# Designing a minibinder for 4-hydroxybenzoyl-CoA thioesterase

The target is a 4-hydroxybenzoyl-CoA thioesterase from Alphaproteobacteria. Its binding site consists of an exposed β-strand, a neighbouring helix and the adjoining loops.

Target sequence: MQSFLIREHRIEWGQCDPAGIVFAPRFIDMFAESTILLFEAAGLPRKRDMLAQMGVVGFPLVDLSARFTSPASYGDVVRIEADAPIFGNSSFTIAHRILLGDRLCVEGTEKRVWTVASPGSPSGLRSAPVPQDVRARFAGSQ

Starting minibinder, 63 residues: MEIIKWSEYVTAIIYRDENGNVPIIDLITKDGRQVRLRLHFVGYGLTRAEVLAIIDSMEKELN

This is the structural model for those sequences.
């Protein structure tokens, strides 16, 4: 298994509690940001352009699992890793890790649903199969 | 189990898994959408402030 996206991030004061320790929801925010960046790195349009260019409204979260094993602090430089998505029919799952050196701070998985505009439906939205050309962008990551 | 009417649109249900070990937060919208978060902590726990901030952040994604 190999990460598809790796980035470094210096923990900012605004991400911490008054003791200077990362406020746990900020790790979850880092997963969501990695998911956006992962698709951009694979060559898809920026999230704000996906509706106009692909008819994609977004990929709402439906399940999150996270295991918090070690804190990180203000000024730490963490490594944020995201794996290539594992695709279901209309869903995908991305595994994430946030590390300080060799120490795992948090690991988790996001399950999200590929969602398109559907003007004829009650909500105007529907789940849709992930397109083959999207899936193909990650096939070499195995 | 704790049930919080977060807004007119979103209800949060906070509980633990069947073994009592893993906190779970279910967010359920009025129109039937659902997000489930399983948040396991090793060696330290979530504060209530952190739980509420997670719900707030996820509610913004639902809207």
């Amino acid at each position: 298994m190999q990460s598809f996206l790796i980035r470094e991030h210096r923990i900012e004061w605004g991400q911490c509690d008054p003791a200077g320790i990362v406020f746990a929801p900020r790790f979850i925010d880092m997963f969501a940001e990695s998911t956006i960046l992962l698709f951009e790195a694979a060559g898809l349009p920026r999230k704000r352009d996906m509706l106009a260019q692909m008819g994609v409204v977004g990929f709402p979260l439906v399940d999150l699992s996270a295991r918090f094993t070690s804190p990180a602090s203000y000024g730490d430089v963490v490594r944020i890793e995201a794996d290539a998505p594992i695709f279901g029919n209309s869903s995908f799952t991305i595994a994430h890790r946030i590390l300080l050196g060799d120490r795992l701070c948090v690991e988790g998985t996001e399950k999200r649903v590929w969602t398109v505009a559907s003007p004829g439906s009650p909500s105007g939205l529907r789940s849709a199969p992930v397109p083959q050309d999207v899936r193909a962008r990650f096939a070499g990551s195995q | 189990m704790e049930i919080i009417k977060w807004s007119e649109y979103v209800t949060a249900i906070i509980y633990r898994d069947e073994n009592g070990n893993v906190p779970i937060i279910d967010l359920i919208t009025k129109d039937g959408r659902q997000v489930r978060l399983r948040l396991h902590f090793v060696g330290y726990g979530l504060t209530r402030a952190e739980v509420l901030a997670i719900i707030d952040s996820m509610e913004k994604e639902l809207n």

The binder's fourth strand pairs with target residues Val62 to Phe68, while its helix lies against target residues Phe23 to Asp29. Each candidate adds mutations to the reference, the best binder so far, and is compared with it. All structures and effects on binding are computed rather than measured.

## The paired strand and its neighbours

Problem: What does H40Y+E61M do to binding?

Solution: Predicted affinity decreases. On the binder strand, Tyr40 keeps the histidine's backbone hydrogen bonds and its contact with target Arg67. On the helix, Met61 gives up the salt bridge to target Arg112 and only grazes the surface, making it the likelier cause.

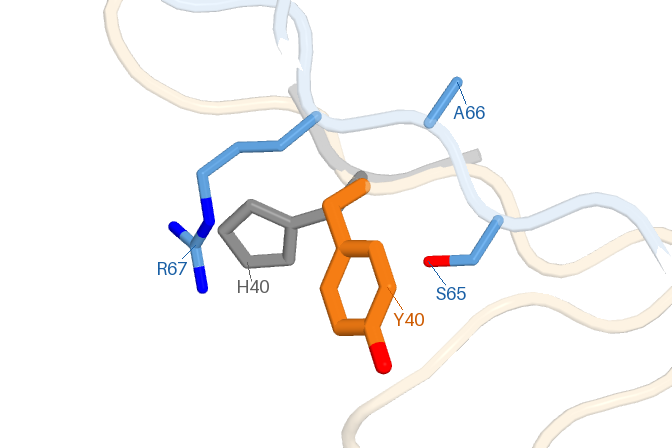
H40Y beside target Ser65, Ala66 and Arg67, with the old side chain gray, the new one orange and target residues blue. Dashes in these pictures mark polar contacts in a single prediction; the discussion ignores those that don't recur across predictions.

Problem: How does R36Y+H40L+Y44Q fare?

Solution: It is predicted to bind far worse, and no reliable complex emerges. In the reference, binder Arg36 and His40 hydrogen-bond to the target backbone, while loop residue Tyr44 rests on target Phe68 and Ser70. The three effects cannot be separated.

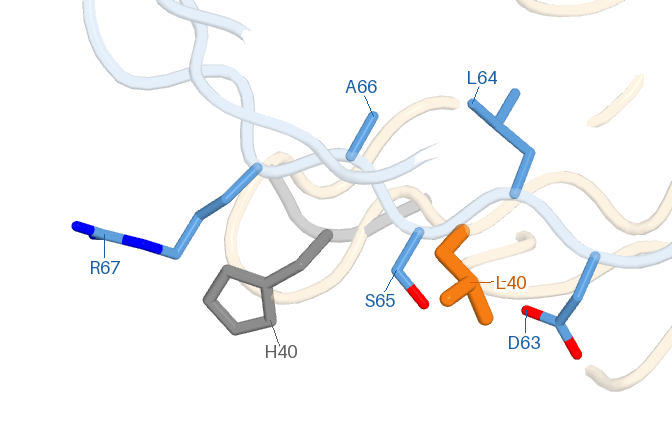
H40L, overlaid on the reference pose, along target Asp63 to Arg67.

Problem: What follows from Q34V+V35K, at the start of the binder strand?

Solution: Predicted affinity decreases sharply, with no dependable placement of the binder. Binder Gln34 hardly reaches the target, but Val35 sits against target Leu61 and Val62. A charged lysine plausibly suits that hydrophobic patch poorly.

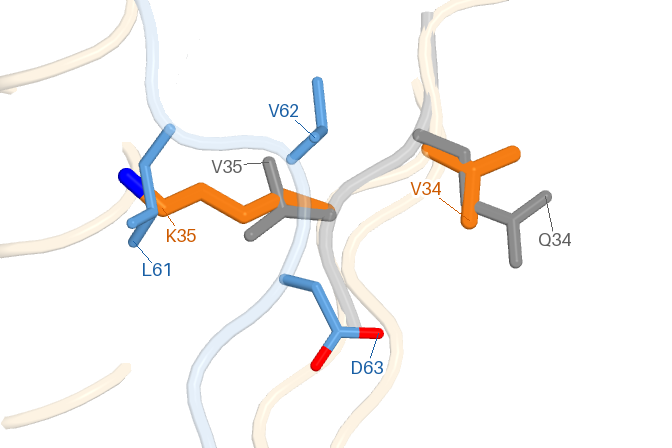
Q34V+V35K, overlaid on the reference pose, near target Leu61, Val62 and Asp63.

Problem: Does R36I+R38Q+I54Y help or hurt?

Solution: It is expected to hurt greatly, and the binding mode becomes uncertain. Glutamine cannot reproduce binder Arg38's salt bridge to target Asp63, and tyrosine may crowd the spot where binder Ile54 meets target Pro25 and Ile28. R36I, in the paired strand, could also contribute.

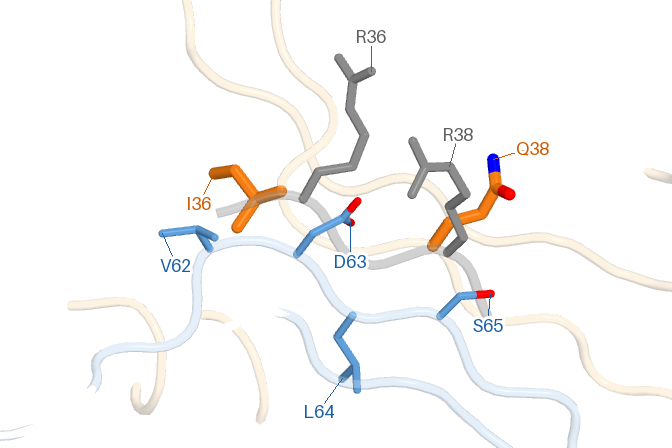
R36I+R38Q opposite target Val62 to Ser65.

## The binder helix and the strand beside it

Problem: What is the effect of S57Y, on the binder helix?

Solution: The candidate is a poorer predicted binder. Serine's hydrogen bond to target Asp29 gives way to tyrosine packing against target Ile28, which binder Ile54 no longer touches. New contacts from binder Leu46, Met58 and Glu61 apparently do not compensate.

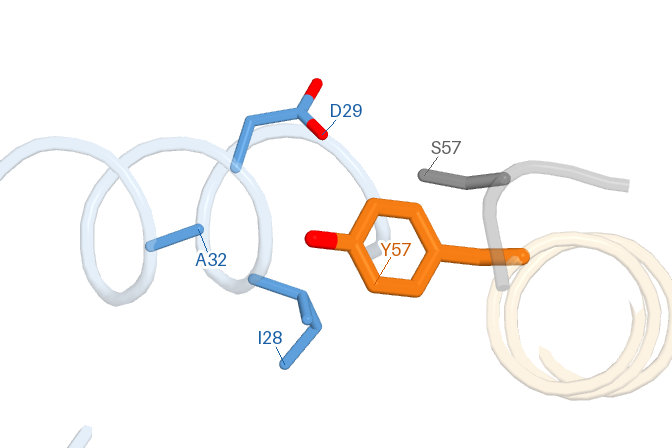
S57Y near target Ile28, Asp29 and Ala32.

Problem: How does the strand respond to Q34N+L37M?

Solution: The pair is predicted to impair binding. Binder Asn34 stays peripheral and Met37 touches target Leu64 as leucine does. Binder Arg38 loses contact with target Ser65, but these small differences offer no clear explanation.

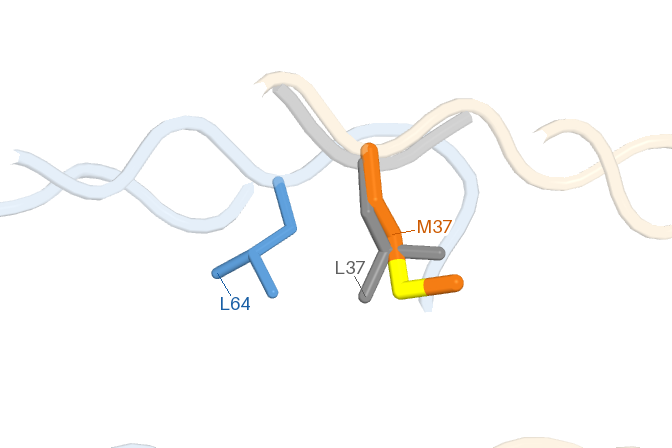
L37M beside target Leu64.

Problem: What happens with E61L alone?

Solution: Predicted affinity decreases. Binder Glu61's salt bridge to target Arg112 disappears, leucine finds no lasting partner, and binder Ala53 leaves target Pro25. Together with the methionine candidate, this suggests that position 61 benefits from charge pairing.

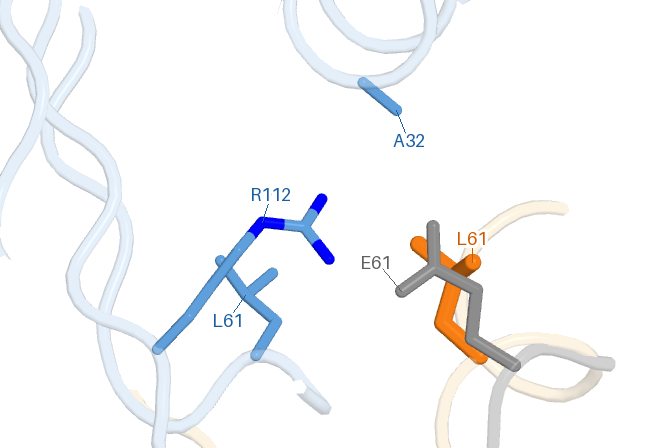
E61L with target Ala32, Leu61 and Arg112.

Problem: Where does L39Q+E50L leave the design?

Solution: It is a much poorer predicted binder, without a trustworthy pose. In the reference, binder Leu39 touches target Phe68, while Glu50 lies over target Phe23 to Pro25 and hydrogen-bonds to the Ala24 backbone. A polar glutamine in the hydrophobic contact is a plausible culprit.

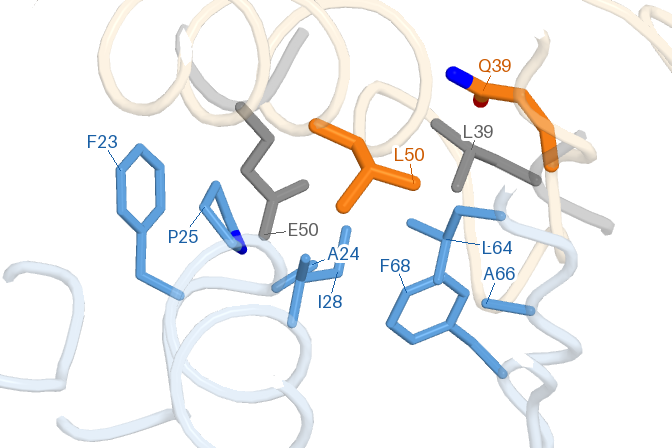
L39Q+E50L, overlaid on the reference pose, near target Phe23, Ala24, Pro25 and Phe68.

Problem: What about R38F+L39Q+M58R?

Solution: These mutations are predicted to impair binding severely, and the complex cannot be modelled with confidence. They remove the arginine that pairs with target Asp63 and put polar groups near target Phe68, Ile28 and Leu61. Suspicion again falls on L39Q, though it is not isolated.

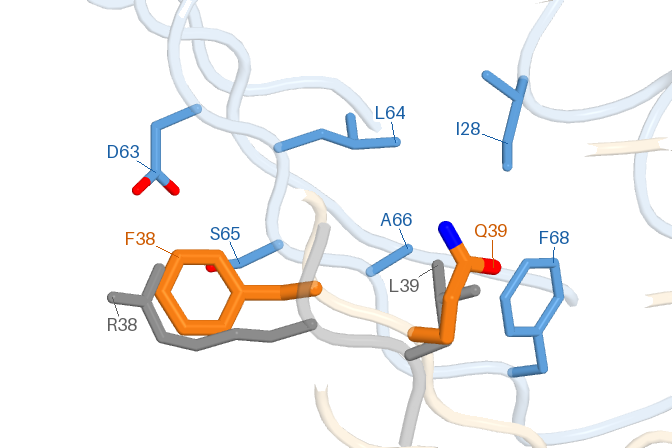
R38F+L39Q, overlaid on the reference pose, near target Ile28, Asp63 and Phe68.

Problem: How does E50V compare with the reference?

Solution: Predicted affinity is about unchanged, and the reference stays. Binder Val50 only brushes target Ala24, losing glutamate's hydrogen bond and packing, and binder Ala53 leaves target Pro25. Those contacts seem to contribute little net benefit.

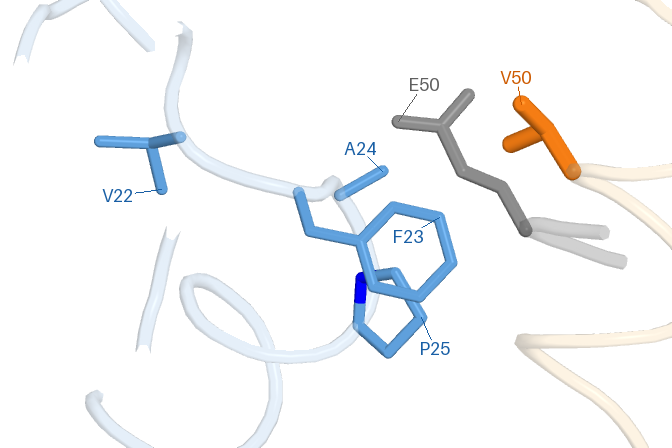
E50V beside target Val22 to Pro25.

Problem: What does L39M+E50F+I54L bring?

Solution: It is predicted to bind worse. Binder Met39 reaches target Ile28, Leu64 and Ala66 as well as Phe68, and Ser57 gains a hydrogen bond to target Arg26. However, binder Phe50 loses target Phe23 and the Ala24 hydrogen bond, and Leu54 loses target Ile28. The helix may fit less well despite the broader strand packing.

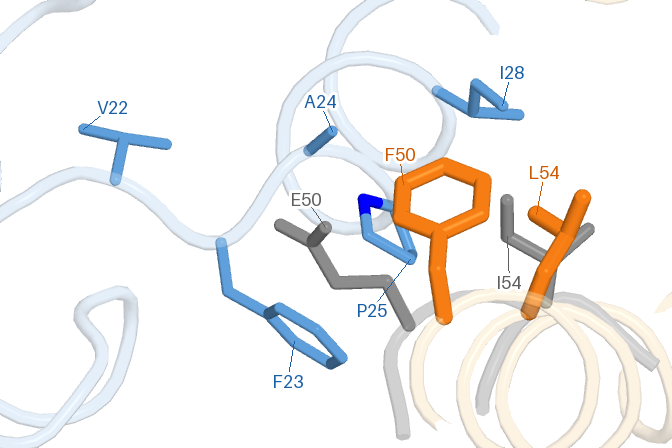
E50F+I54L near target Phe23, Ala24, Pro25 and Ile28.

## The binder loop and helix face

Problem: What is the result of L37V+Y44T?

Solution: Predicted affinity increases, and this candidate becomes the reference. Binder Val37 still meets target Leu64, Thr44 gives up tyrosine's contacts with target Phe68 and Ser70, and His40 gains a hydrogen bond to target Ser65. Valine's preference for strands or a less crowded loop could explain the gain.

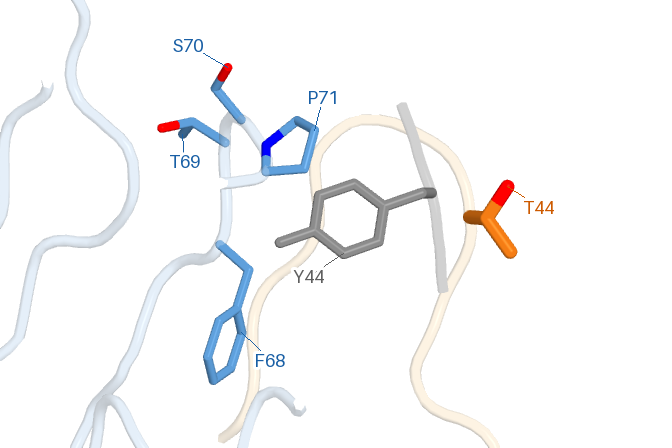
Y44T beside target Phe68 to Pro71.

Problem: How does T29K+D56R+S57Y perform?

Solution: It is predicted to improve binding, and all three mutations carry forward. Binder positions 29 and 56 make no stable target contact before or after. Tyr57 trades serine's bond to target Asp29 for packing against target Ile28 and Ala32. Binder Glu61 gains a backbone hydrogen bond to target Leu61, while His40's bond to target Ser65 lapses. Since S57Y alone is unfavourable in the starting design, its value may depend on the surrounding sequence.

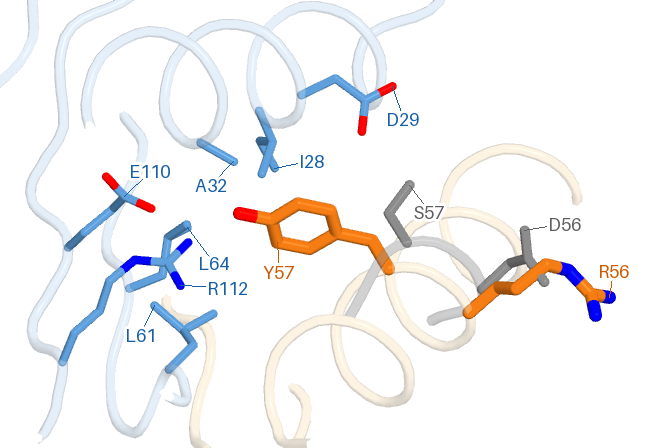
D56R+S57Y with target Ile28, Asp29, Ala32 and Arg112.

Problem: What comes of I28V+T44Y+V51I?

Solution: Predicted affinity decreases steeply, even though binder Tyr44 touches target Phe68, Ser70 and Pro71. Binder positions 28 and 51 stay off the interface. The contacts do not explain the loss, which might reflect loop strain or altered packing within the binder.

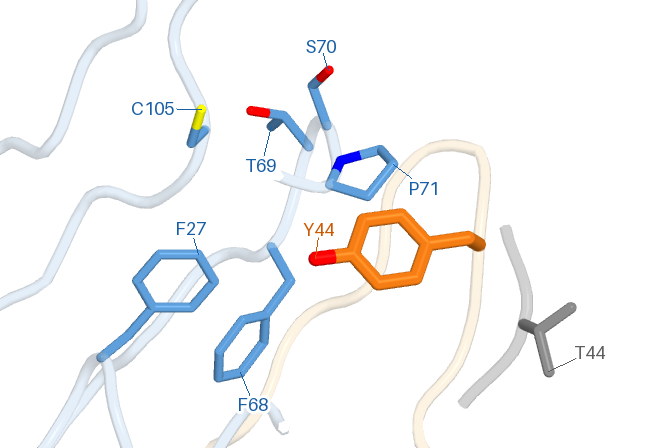
T44Y near target Phe68, Thr69, Ser70 and Pro71.

## Charged positions on helix and strand

Problem: What does the charge reversal E61K do?

Solution: It is predicted to bind better and becomes the reference. Binder Lys61 forms a salt bridge with target Asp29, replacing glutamate's links to target Arg112 and Leu61. The pose shifts, bringing binder Leu39 onto target Phe68, while binder Ile54 and Tyr57 take over target Phe23 from Ala49 and Glu50. The new charge pair may seat the helix more favourably.

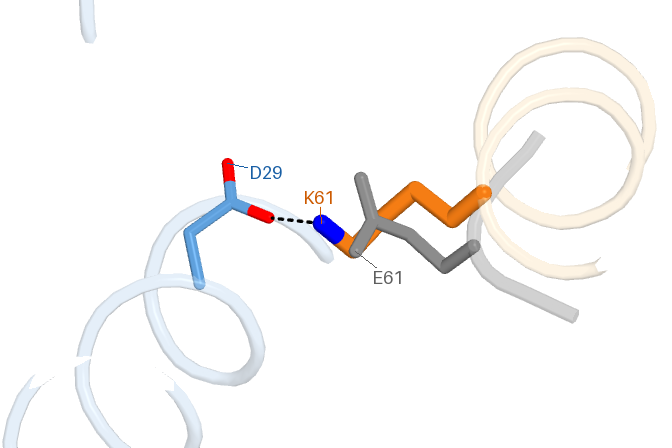
E61K and target Asp29, with the old binder overlaid on the new pose.

Problem: How does V35H+R38E affect the design?

Solution: It is expected to hurt substantially. Binder His35 hydrogen-bonds to the target Val62 backbone but loses valine's contact with target Leu61. Binder Glu38 keeps its backbone bonds, though its charge may repel target Asp63. The pose shifts, breaking binder Arg36's backbone bond to target Val62, along with the Leu39 and Ile54 contacts just gained.

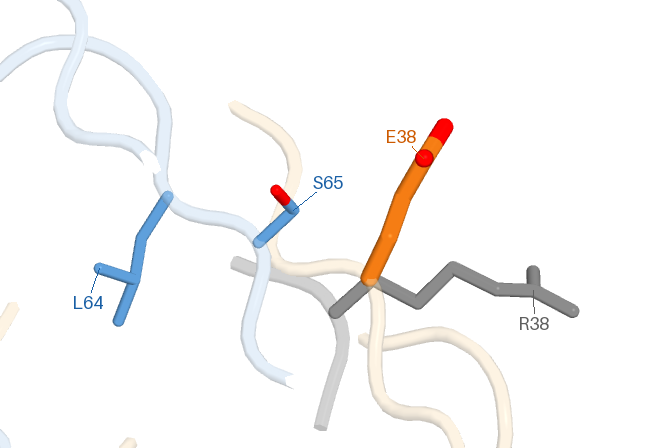
R38E beside target Leu64 and Ser65.

Problem: What happens with Y9N+T44Y+K61E?

Solution: The candidate is predicted to bind much worse. Binder Glu61 returns to target Arg112 and Leu61, and in the shifted pose binder Ile54 and Tyr57 leave target Phe23. Binder Tyr44 touches target Ser70 and Pro71, while position 9 remains off the interface. Undoing E61K probably accounts for part of the loss.

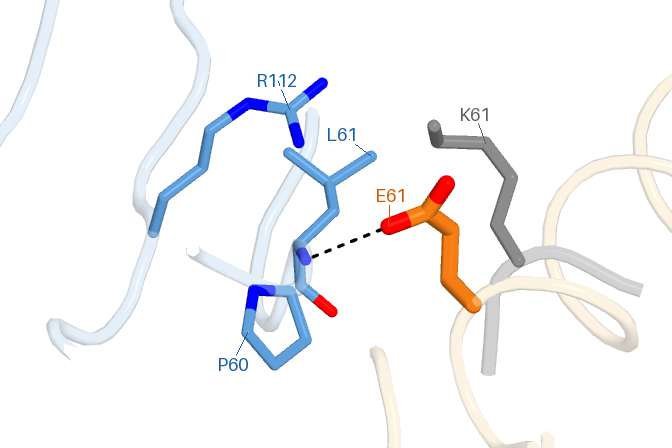
K61E near target Pro60, Leu61 and Arg112, with the old binder overlaid on the new pose.

## The whole interface

The best design carries T29K+L37V+Y44T+D56R+S57Y+E61K. It is predicted to bind far better than the starting design, and its interface is modelled with confidence.

Final sequence: MEIIKWSEYVTAIIYRDENGNVPIIDLIKKDGRQVRVRLHFVGTGLTRAEVLAIIRYMEKKLN

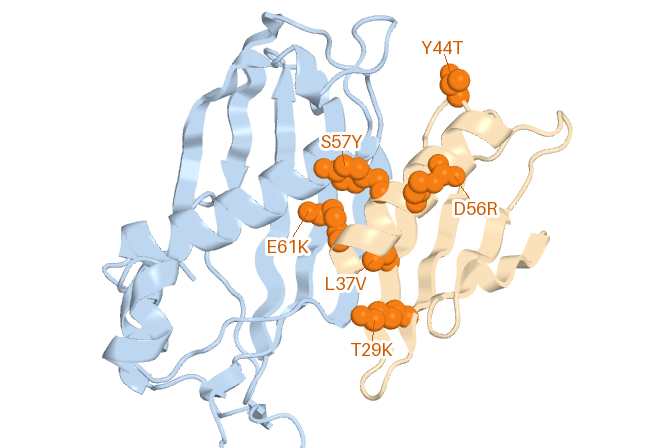
The final complex, with the target pale blue, the binder pale orange and side chains that differ from the start as orange spheres.

The predictions favour a binder strand whose residues 36, 38, 40 and adjoining 42 form backbone hydrogen bonds with target Val62, Leu64, Ala66 and Phe68. Hydrophobic side chains lie between them: binder Val35 on target Leu61 and Val62, Val37 on target Leu64, and Leu39 and Phe41 on target Phe68.

On the binder helix, they favour hydrophobic Ala53, Ile54 and Met58 over the patch formed by target Phe23, Pro25 and Ile28. In the final pose, binder Tyr57 combines aromatic packing with hydrogen bonds to target Arg26 and Asp29. A positive residue at binder position 61, paired with target Asp29, has the clearest support, since E61K raises predicted affinity as a single mutation.

The predictions argue against hydrophobic replacements at binder position 61. Less certainly, because these mutations come in groups, they disfavour polar residues at 35 and 39, replacing Arg38, and restoring tyrosine at 44, even when such changes add contacts.